# Designing a nanobody against coatomer subunit zeta

Our target is coatomer subunit zeta from Albugo: MLQCVFVHSERYGALLTRYFDISIPLHARKQLEAVVERWWKRKRQEIDGSDKVMMCNQSYVLIRFLGELRVTLVGTGEYDEFVLHDVMGVLSAFLTTQLKKLTESAFLENYAAVVISLDEIIQCSHWESTELVPSSTRT

Here is the starting nanobody, numbered sequentially along its chain: QVQLQESGGGLVQAGGSLRLSCAASGNISVLDLMGWYRQAPGKEREFVAAIFANGGTEYADSVKGRFTISRDNAKNTVYLQMNSLKPEDTAVYYCASIALGYWGQGTQVTVSS

Predicted complex (target, then binder):
């Protein structure tokens, strides 16, 4: 299951922490967020543009930097590092299209469109290895 | 289930002031990234102000110096102080938990000339 998506910026910290597994209690969500942030602080010295992968309590965590935005995917079970990489590919293409510039201000200005389309991408992420196509017909 | 409730809207003359409130409930914390958006008739919803987890703030250029976002953790409430109001500020104002991706129901602000 894809558990959550985080969007952070270096300047402001957390911009979005969207949980799809609503069964996760608030305390566990905050613990996960803190663990991921602590791990990233240790790893950001290795800035080479590559995806960063870790394991946290049987969850796979994938981090990719997209312009000013740091995007984190967390998945369990079938959502291993390879599936998360495919989801990240779809998500990064979507964000590039919707925001036009991968900046903090573009994220804030386009927030409504981002949230709506993110839910659609994730709802379709139960696909059988087919690429997600965001619905552009929703207004 | 409503998790964000705006209040404090109304009719005000140009140059006047209003204070909007947004009470959060459930699993929403106002210490996370919160914001205000607005939608005028026939227009898209636009960014107004945000307050970040670190206490930093951002404002749309059209409201800088006139509007102030703040929060009260004890009341789990976000505020938008709107001063020097203009007719162009007339809109429905929405509170948002930007961090969690939720909207409030909105509150009408009408500024008469």
């Amino acid at each position: 299951m894809l558990q959550c998506v985080f969007v952070h910026s270096e300047r402001y910290g957390a911009l979005l922490t969207r949980y799809f597994d609503i069964s996760i209690p608030l305390h566990a969500r905050k613990q996960l967020e803190a663990v991921v942030e602590r791990w990233w602080k240790r790893k950001r010295q290795e800035i080479d543009g590559s995806d960063k992968v870790m394991m946290c309590n049987q969850s796979y965590v994938l981090i990719r930097f997209l312009g000013e935005l740091r995007v984190t995917l967390v998945g369990t079970g079938e959502y291993d590092e390879f599936v998360l990489h495919d989801v990240m590919g779809v998500l990064s293409a979507f964000l590039t299209t919707q925001l036009k510039k991968l900046t903090e201000s573009a994220f804030l200005e386009n927030y409504a469109a981002v949230v709506i389309s993110l839910d659609e991408i994730i709802q379709c992420s139960h696909w059988e290895s087919t690429e997600l196509v965001p619905s552009s017909t929703r207004t | 289930q409503v998790q964000l409730q705006e209040s404090g809207g109304g009719l005000v003359q140009a140059g006047g002031s209003l204070r909007l409130s947004c009470a959060a409930s459930g699993n929403i914390s106002v210490l996370d990234l919160m914001g205000w958006y607005r939608q005028a008739p026939g227009k898209e919803r636009e960014f107004v102000a945000a307050i970040f987890a670190n206490g930093g703030t951002e404002y749309a250029d059209s409201v800088k110096g006139r509007f102030t976002i703040s929060r009260d953790n004890a009341k789990n409430t976000v505020y938008l102080q709107m001063n020097s109001l203009k007719p162009e500020d007339t809109a429905v104002y929405y509170c948002a938990s930007i961090a969690l991706g939720y909207w409030g129901q909105g509150t009408q602000v009408t500024v008469s000339s």

Every structure and effect on binding here is a computed estimate, untested by experiment.

## Leucine 33 to lysine, phenylalanine 52 to tyrosine, alanine 99 to leucine

In silico, this triple mutant's affinity falls far below that of the starting design, our running best. Beforehand, binder Leu33 and Phe52 both lean on target Leu15, and Ala99 hydrogen-bonds through its backbone to target Thr17. The mutant has no reliable pose, so we can only suspect that a charge beside Leu15, or bulk at position 99, fits poorly.

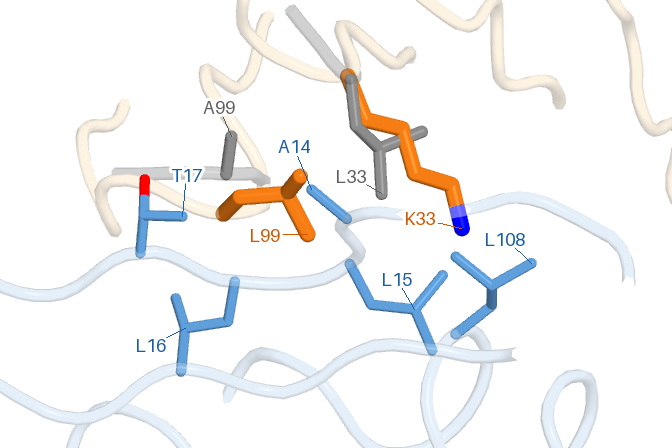
Leu99 and Lys33 are laid onto the earlier design's pose near target Leu15 and Thr17, with old side chains gray, new ones orange and target residues blue. The close-ups each come from a single predicted structure, whose polar contacts are dashed; the text counts only contacts that most of the models share.

## Aspartate 32 to tryptophan

Carrying tryptophan here in CDR1, the nanobody is predicted to be a much weaker binder than the running best. Asp32 only grazes target Lys30, so there is little contact to lose, yet the mutant yields no trustworthy pose. Perhaps the large ring has no room.

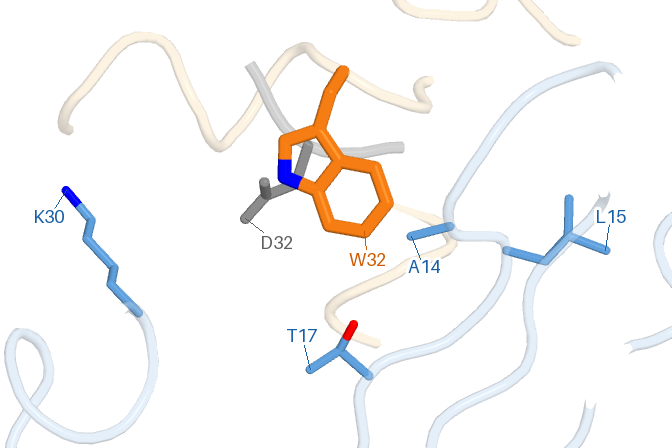
Aspartate 32 to tryptophan is shown with target Ala14, Thr17 and Lys30.

## Leucine 33 to tyrosine, isoleucine 98 to valine, glycine 101 to aspartate

These mutations likely make a looser binder than the running best, going by the model. Tyr33 trades target Leu15 for Leu108, which the shorter Val98 no longer reaches. In CDR3, the backbones at positions 101 and 97 both lose hydrogen bonds to target Tyr111. That weakened hold may matter, though we can't divide the blame.

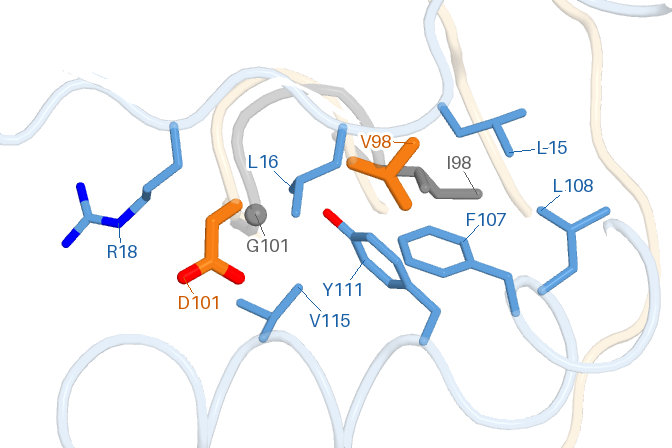
Isoleucine 98 to valine and glycine 101 to aspartate appear with target Leu108, Tyr111 and Val115.

## Asparagine 27 to phenylalanine

The computed affinity of this CDR1 mutant is on par with the running best. Asn27 just brushes target Leu26, and phenylalanine settles against it. The pairing is chemically sensible, but this spot may be too peripheral to count.

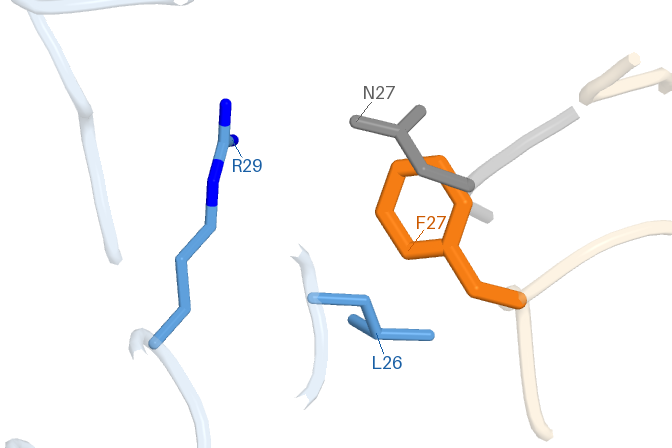
Asparagine 27 to phenylalanine is drawn beside target Leu26 and Arg29.

## Phenylalanine 52 to proline, alanine 99 to threonine

With this pair, we predict a much stronger binder than the running best, and we carry both forward. In CDR2, Pro52 keeps target Tyr12 but gives up Leu15 and Leu108. In CDR3, Thr99 retains the backbone pairing with target Thr17, and now rests on target Ala14 and hydrogen-bonds to its backbone. A small hydroxyl side chain plausibly suits that exposed strand, but this mutant can't separate the two mutations.

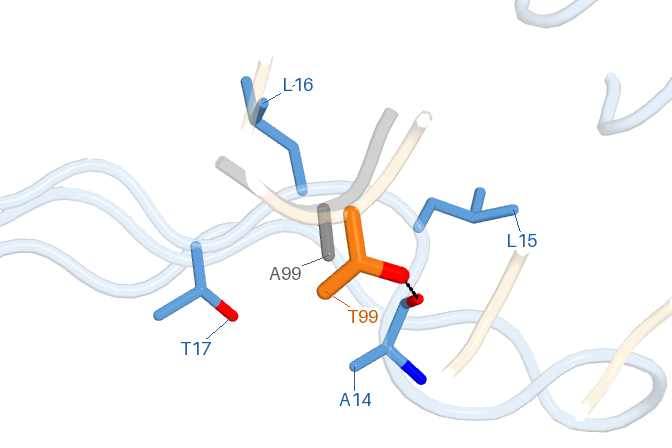
Alanine 99 to threonine is shown along target Ala14 to Thr17.

## Proline 52 to phenylalanine, isoleucine 98 to leucine, leucine 100 to tyrosine

Together, these are expected to make the binder neither tighter nor looser than the running best. Phe52 recovers target Leu15 and Leu108, Tyr100 lies against target Thr17, and binder Asn54 engages target Arg11 and Tyr12. Meanwhile, Leu98 lets go of target Leu108, and Thr99 comes off target Ala14. The gains and losses may simply cancel.

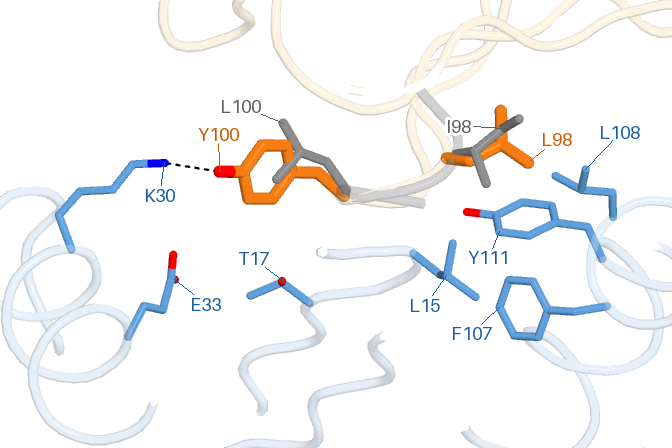
Isoleucine 98 to leucine and leucine 100 to tyrosine appear with target Thr17, Leu108 and Tyr111.

## Asparagine 27 to phenylalanine, alongside Pro52 and Thr99

In silico, this mutant's affinity stays level with the running best. Once more, the ring turns a glancing touch on target Leu26 into real packing. So in both backgrounds, an added hydrophobic contact here brings no clear benefit.

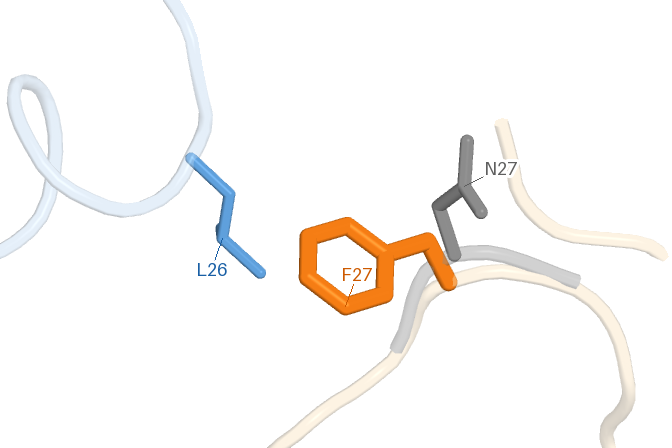
Asparagine 27 to phenylalanine is drawn next to target Leu26.

## Glycine 56 to isoleucine, glycine 101 to glutamine

Carrying these two, the nanobody probably binds no differently from the running best, according to the model. Ile56, in CDR2, only skims target Arg11 and Tyr12. Gln101 keeps glycine's backbone bond to target Tyr111, reaches Leu16, Arg18 and Val115, and hydrogen-bonds to the Thr17 backbone. Binder Trp103 loses target Ala112, but the contacts don't really explain why so many additions achieve so little.

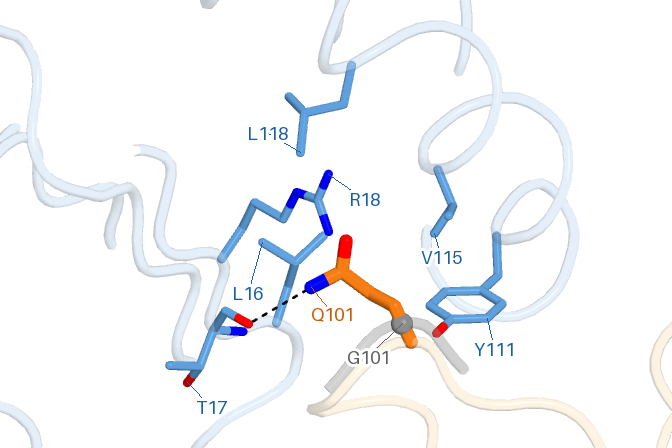
Glycine 101 to glutamine is shown among target Leu16, Thr17, Arg18, Tyr111 and Val115.

## Isoleucine 98 to phenylalanine

This single CDR3 mutation likely makes the binder far looser than the running best in our prediction. Like isoleucine, the ring lies against target Leu108 and Tyr111. But the backbone hydrogen bond to Tyr111 disappears, and neighboring Thr99 stops packing on target Ala14. The ring may be too bulky to let the loop sit properly.

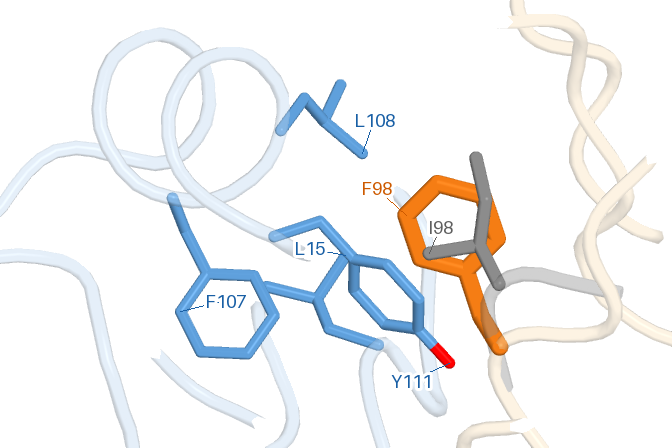
Isoleucine 98 to phenylalanine appears with target Leu15, Leu108 and Tyr111.

## Aspartate 32 to asparagine, threonine 57 to lysine, isoleucine 98 to glycine

The modeled affinity of this mutant drops far below the running best. Asn32 gains target Ala14 and Thr17, while Lys57 has no lasting contact. Gly98 makes backbone hydrogen bonds but has no side chain to cover target Leu108 and Tyr111. The whole pose shifts, with binder Ala50 leaving Leu108 and Thr99 leaving Ala14. Losing the hydrophobic side chain at 98 is a plausible cause, though it isn't isolated.

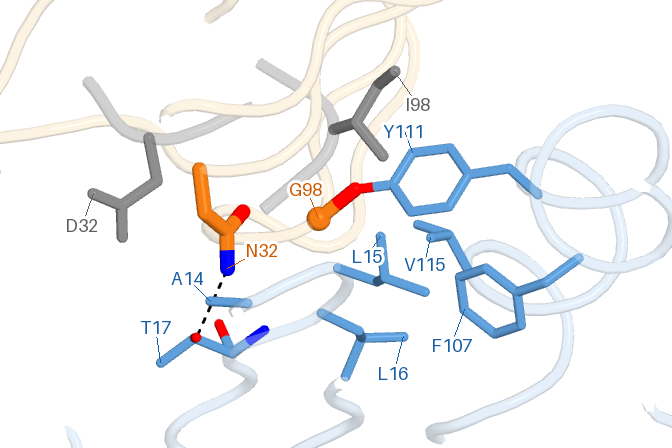
Isoleucine 98 to glycine and aspartate 32 to asparagine are drawn with target Ala14, Thr17 and Tyr111.

## Valine 30 to serine, serine 97 to asparagine, isoleucine 98 to leucine

With these three, the nanobody is predicted to be a stronger binder than the running best, so all three stay. Position 30, in CDR1, has no steady contact before or after. Asn97 loses serine's backbone bond to target Tyr111. Leu98 keeps both its packing and its backbone bond there, but releases target Leu108. These contacts don't explain the gain, and a more favorable loop shape is only a guess.

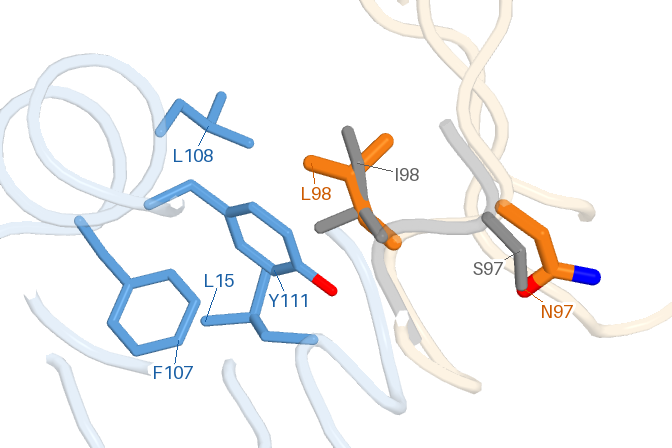
Isoleucine 98 to leucine and serine 97 to asparagine are shown near target Leu108 and Tyr111.

## Asparagine 27 to threonine, leucine 33 to threonine, threonine 57 to isoleucine

This combination is expected to make the binder far looser than the running best. Thr27 and Ile57 drop their predecessors' contacts with target Leu26 and Arg11, respectively. Thr33 exchanges packing on target Leu15 for a hydrogen bond to the Ala14 backbone. Binder Glu58 also loses its salt bridge to Arg11. Uncovering Leu15 and breaking that charge pair could both contribute.

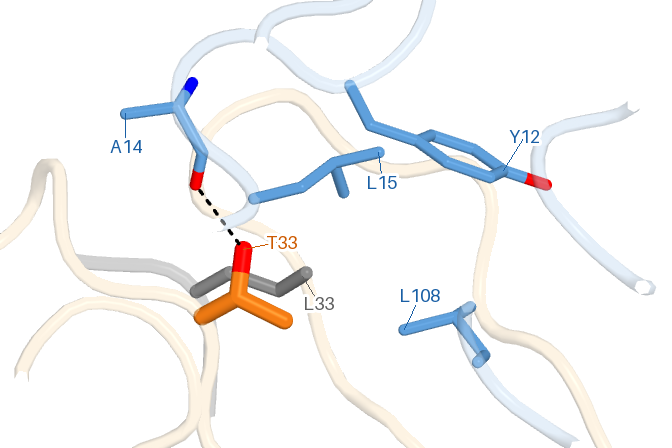
Leucine 33 to threonine appears with target Ala14 and Leu15.

## Alanine 50 to leucine, threonine 99 to leucine, glycine 101 to proline

In silico, this mutant's affinity declines steeply relative to the running best. Before the mutations, Ala50 in CDR2 sits against target Leu108, Thr99 holds target Ala14 and Thr17, and the Gly101 backbone bonds to target Tyr111. Afterward, there is no dependable pose to inspect. Both leucines add bulk, and proline stiffens the loop and removes a backbone NH, so any of them could interfere.

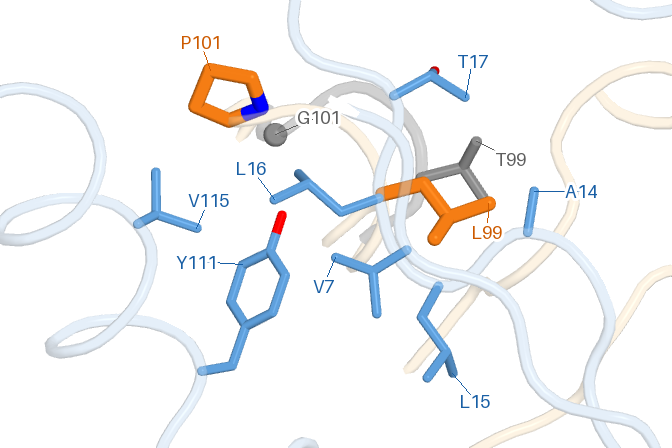
Leu99 and Pro101 are laid onto the earlier design's pose, near target Ala14, Thr17 and Tyr111.

## Threonine 99 to leucine

Carrying this mutation alone, the nanobody is predicted to bind much more weakly than the running best. Leucine packs along target Ala14, Leu16 and Thr17 and keeps the backbone pairing with Thr17. However, it loses threonine's hydrogen bond to the Ala14 backbone and another bond to Thr17. We can infer that this strand prefers a compact, polar neighbor to extra hydrophobic surface.

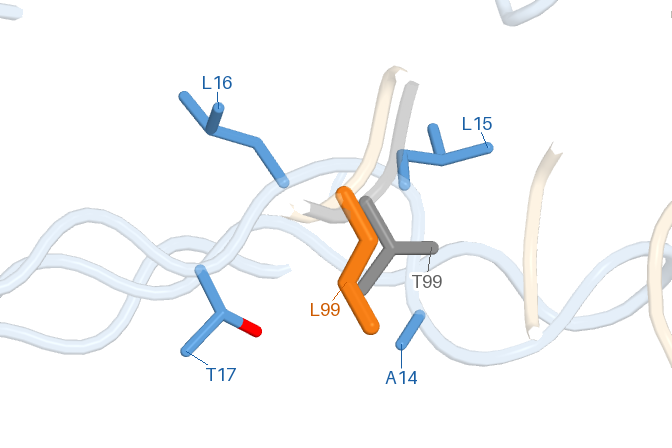
Threonine 99 to leucine is drawn along target Ala14 to Thr17.

## Asparagine 27 to tryptophan, glutamate 58 to lysine, threonine 99 to isoleucine

By the model's estimate, these make a far looser binder than the running best. Trp27 loses target Leu26, and Ile99, lacking a hydroxyl, loses the bond to target Ala14. In CDR2, Glu58 has a salt bridge with target Arg11 and a hydrogen bond to Tyr12. Lys58 forfeits both, bonds to target Ser105, and puts a positive charge near Arg11. Repulsion is a reasonable suspect, but so is the mutation at 99.

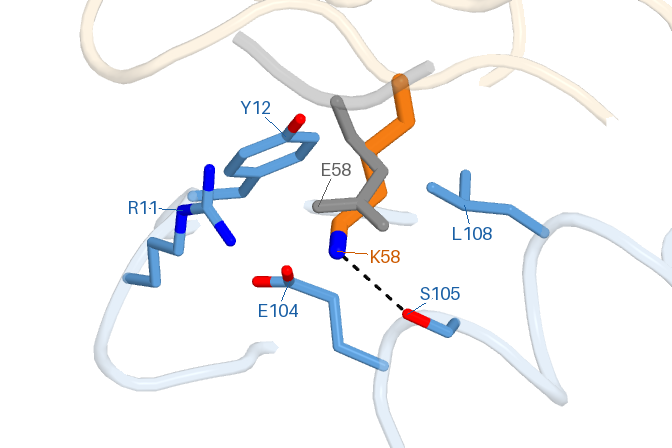
Glutamate 58 to lysine is shown with target Arg11, Tyr12, Ser105 and Leu108.

## Alanine 50 to phenylalanine, proline 52 to aspartate, leucine 98 to valine

This mutant's computed affinity sinks far below the running best. Phe50 adds target Tyr12 to its contact with Leu108, while Asp52 stays on Tyr12 and Val98 on target Tyr111. Yet binder Phe47 and Glu58 both come away from Leu108. The new ring may crowd them out, and aspartate may be unwelcome near this hydrophobic patch.

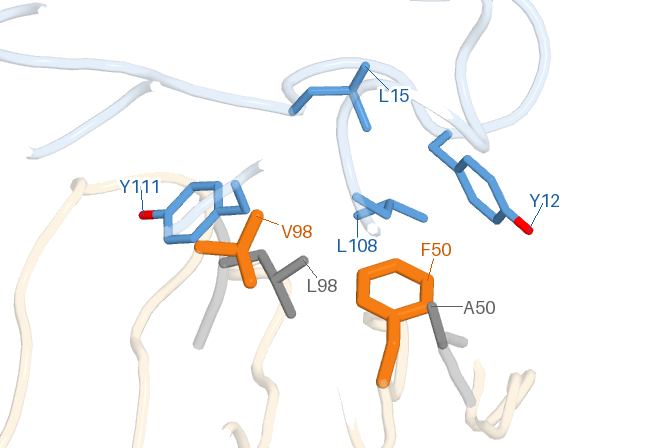
Leucine 98 to valine and alanine 50 to phenylalanine appear with target Tyr12, Leu108 and Tyr111.

## Leucine 33 to methionine

With methionine here, we predict a weaker binder than the running best. Leu33 packs only on target Leu15, whereas Met33 also reaches Tyr12 and Leu108. The wider contact doesn't account for the decline. Possibly leucine fits more snugly, and methionine's flexible chain costs more to hold still.

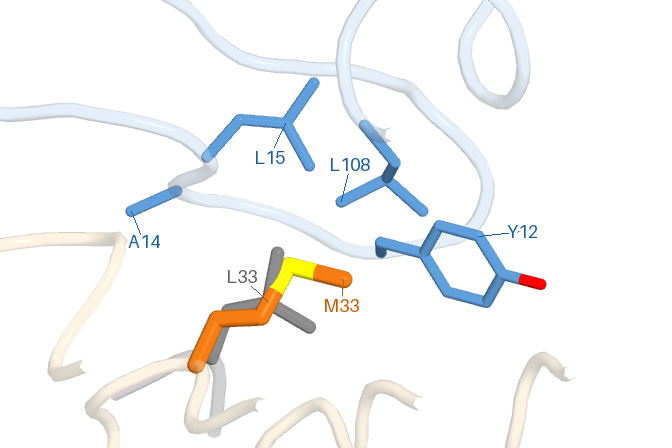
Leucine 33 to methionine is drawn among target Tyr12, Leu15 and Leu108.

## Proline 52 to phenylalanine

Restoring phenylalanine by itself is expected to make the binder tighter than the running best, and we keep it. Proline touches only target Tyr12, while the ring spans Tyr12 and Leu15, and binder Asn54 now packs on Tyr12 too. That coverage seems to outweigh losing the Thr99 bond to target Ala14 and the Gly101 bond to target Tyr111. It also suggests that the earlier gain owed more to Thr99 than to Pro52, although not necessarily through the Ala14 bond.

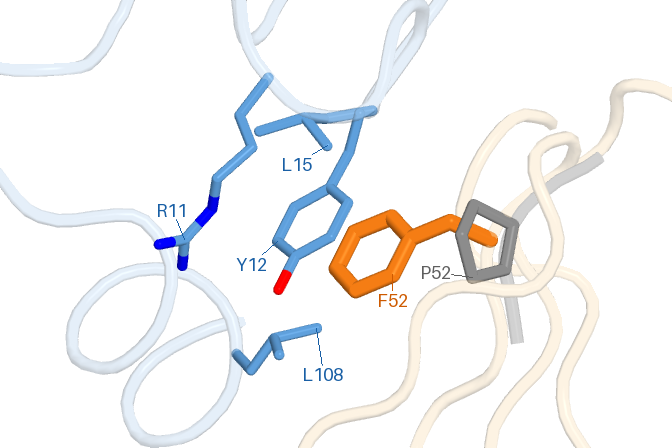
Proline 52 to phenylalanine is shown with target Tyr12, Leu15 and Leu108.

## The resulting design

That last mutant is our best overall: QVQLQESGGGLVQAGGSLRLSCAASGNISSLDLMGWYRQAPGKEREFVAAIFANGGTEYADSVKGRFTISRDNAKNTVYLQMNSLKPEDTAVYYCANLTLGYWGQGTQVTVSS

It differs from the start by valine 30 to serine, serine 97 to asparagine, isoleucine 98 to leucine and alanine 99 to threonine. Its interface is modeled with confidence, and its predicted binding is far stronger than the starting design's.

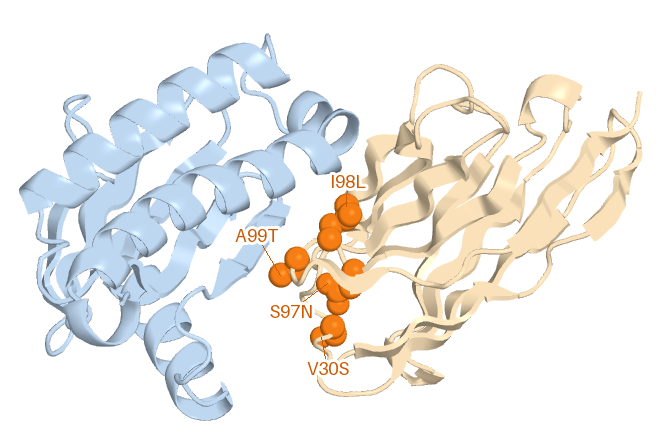
The whole final complex shows the target in pale blue, the binder in pale orange, and side chains that differ from the start as orange spheres.

## What this target wants

On the target's helical side, the predictions favor hydrophobic cover for Leu108 and Tyr111. Binder Phe47 and the small Ala50 meet Leu108, and Tyr37 hydrogen-bonds to its backbone. Trp103 and Leu98 meet Tyr111. Position 98 does best with leucine or isoleucine and an intact backbone bond to Tyr111.

Along the target's strands, they favor leucine at binder position 33 against Leu15, phenylalanine at 52 across Tyr12 and Leu15, and a compact threonine at 99, its backbone paired with Thr17. Nearby, binder Glu58 offers the negative charge that complements target Arg11, and Asn54 bonds to that residue's backbone.

The predictions argue against tryptophan at binder position 32, methionine at 33, phenylalanine at 98 and leucine at 99. Bulk at 50, a positive charge at 58, and valine or glycine at 98 also look unfavorable, though we see them only in combinations. Finally, extra contacts from positions 27 and 101 bring no clear predicted gain, so this target seems to reward a close fit more than added contact.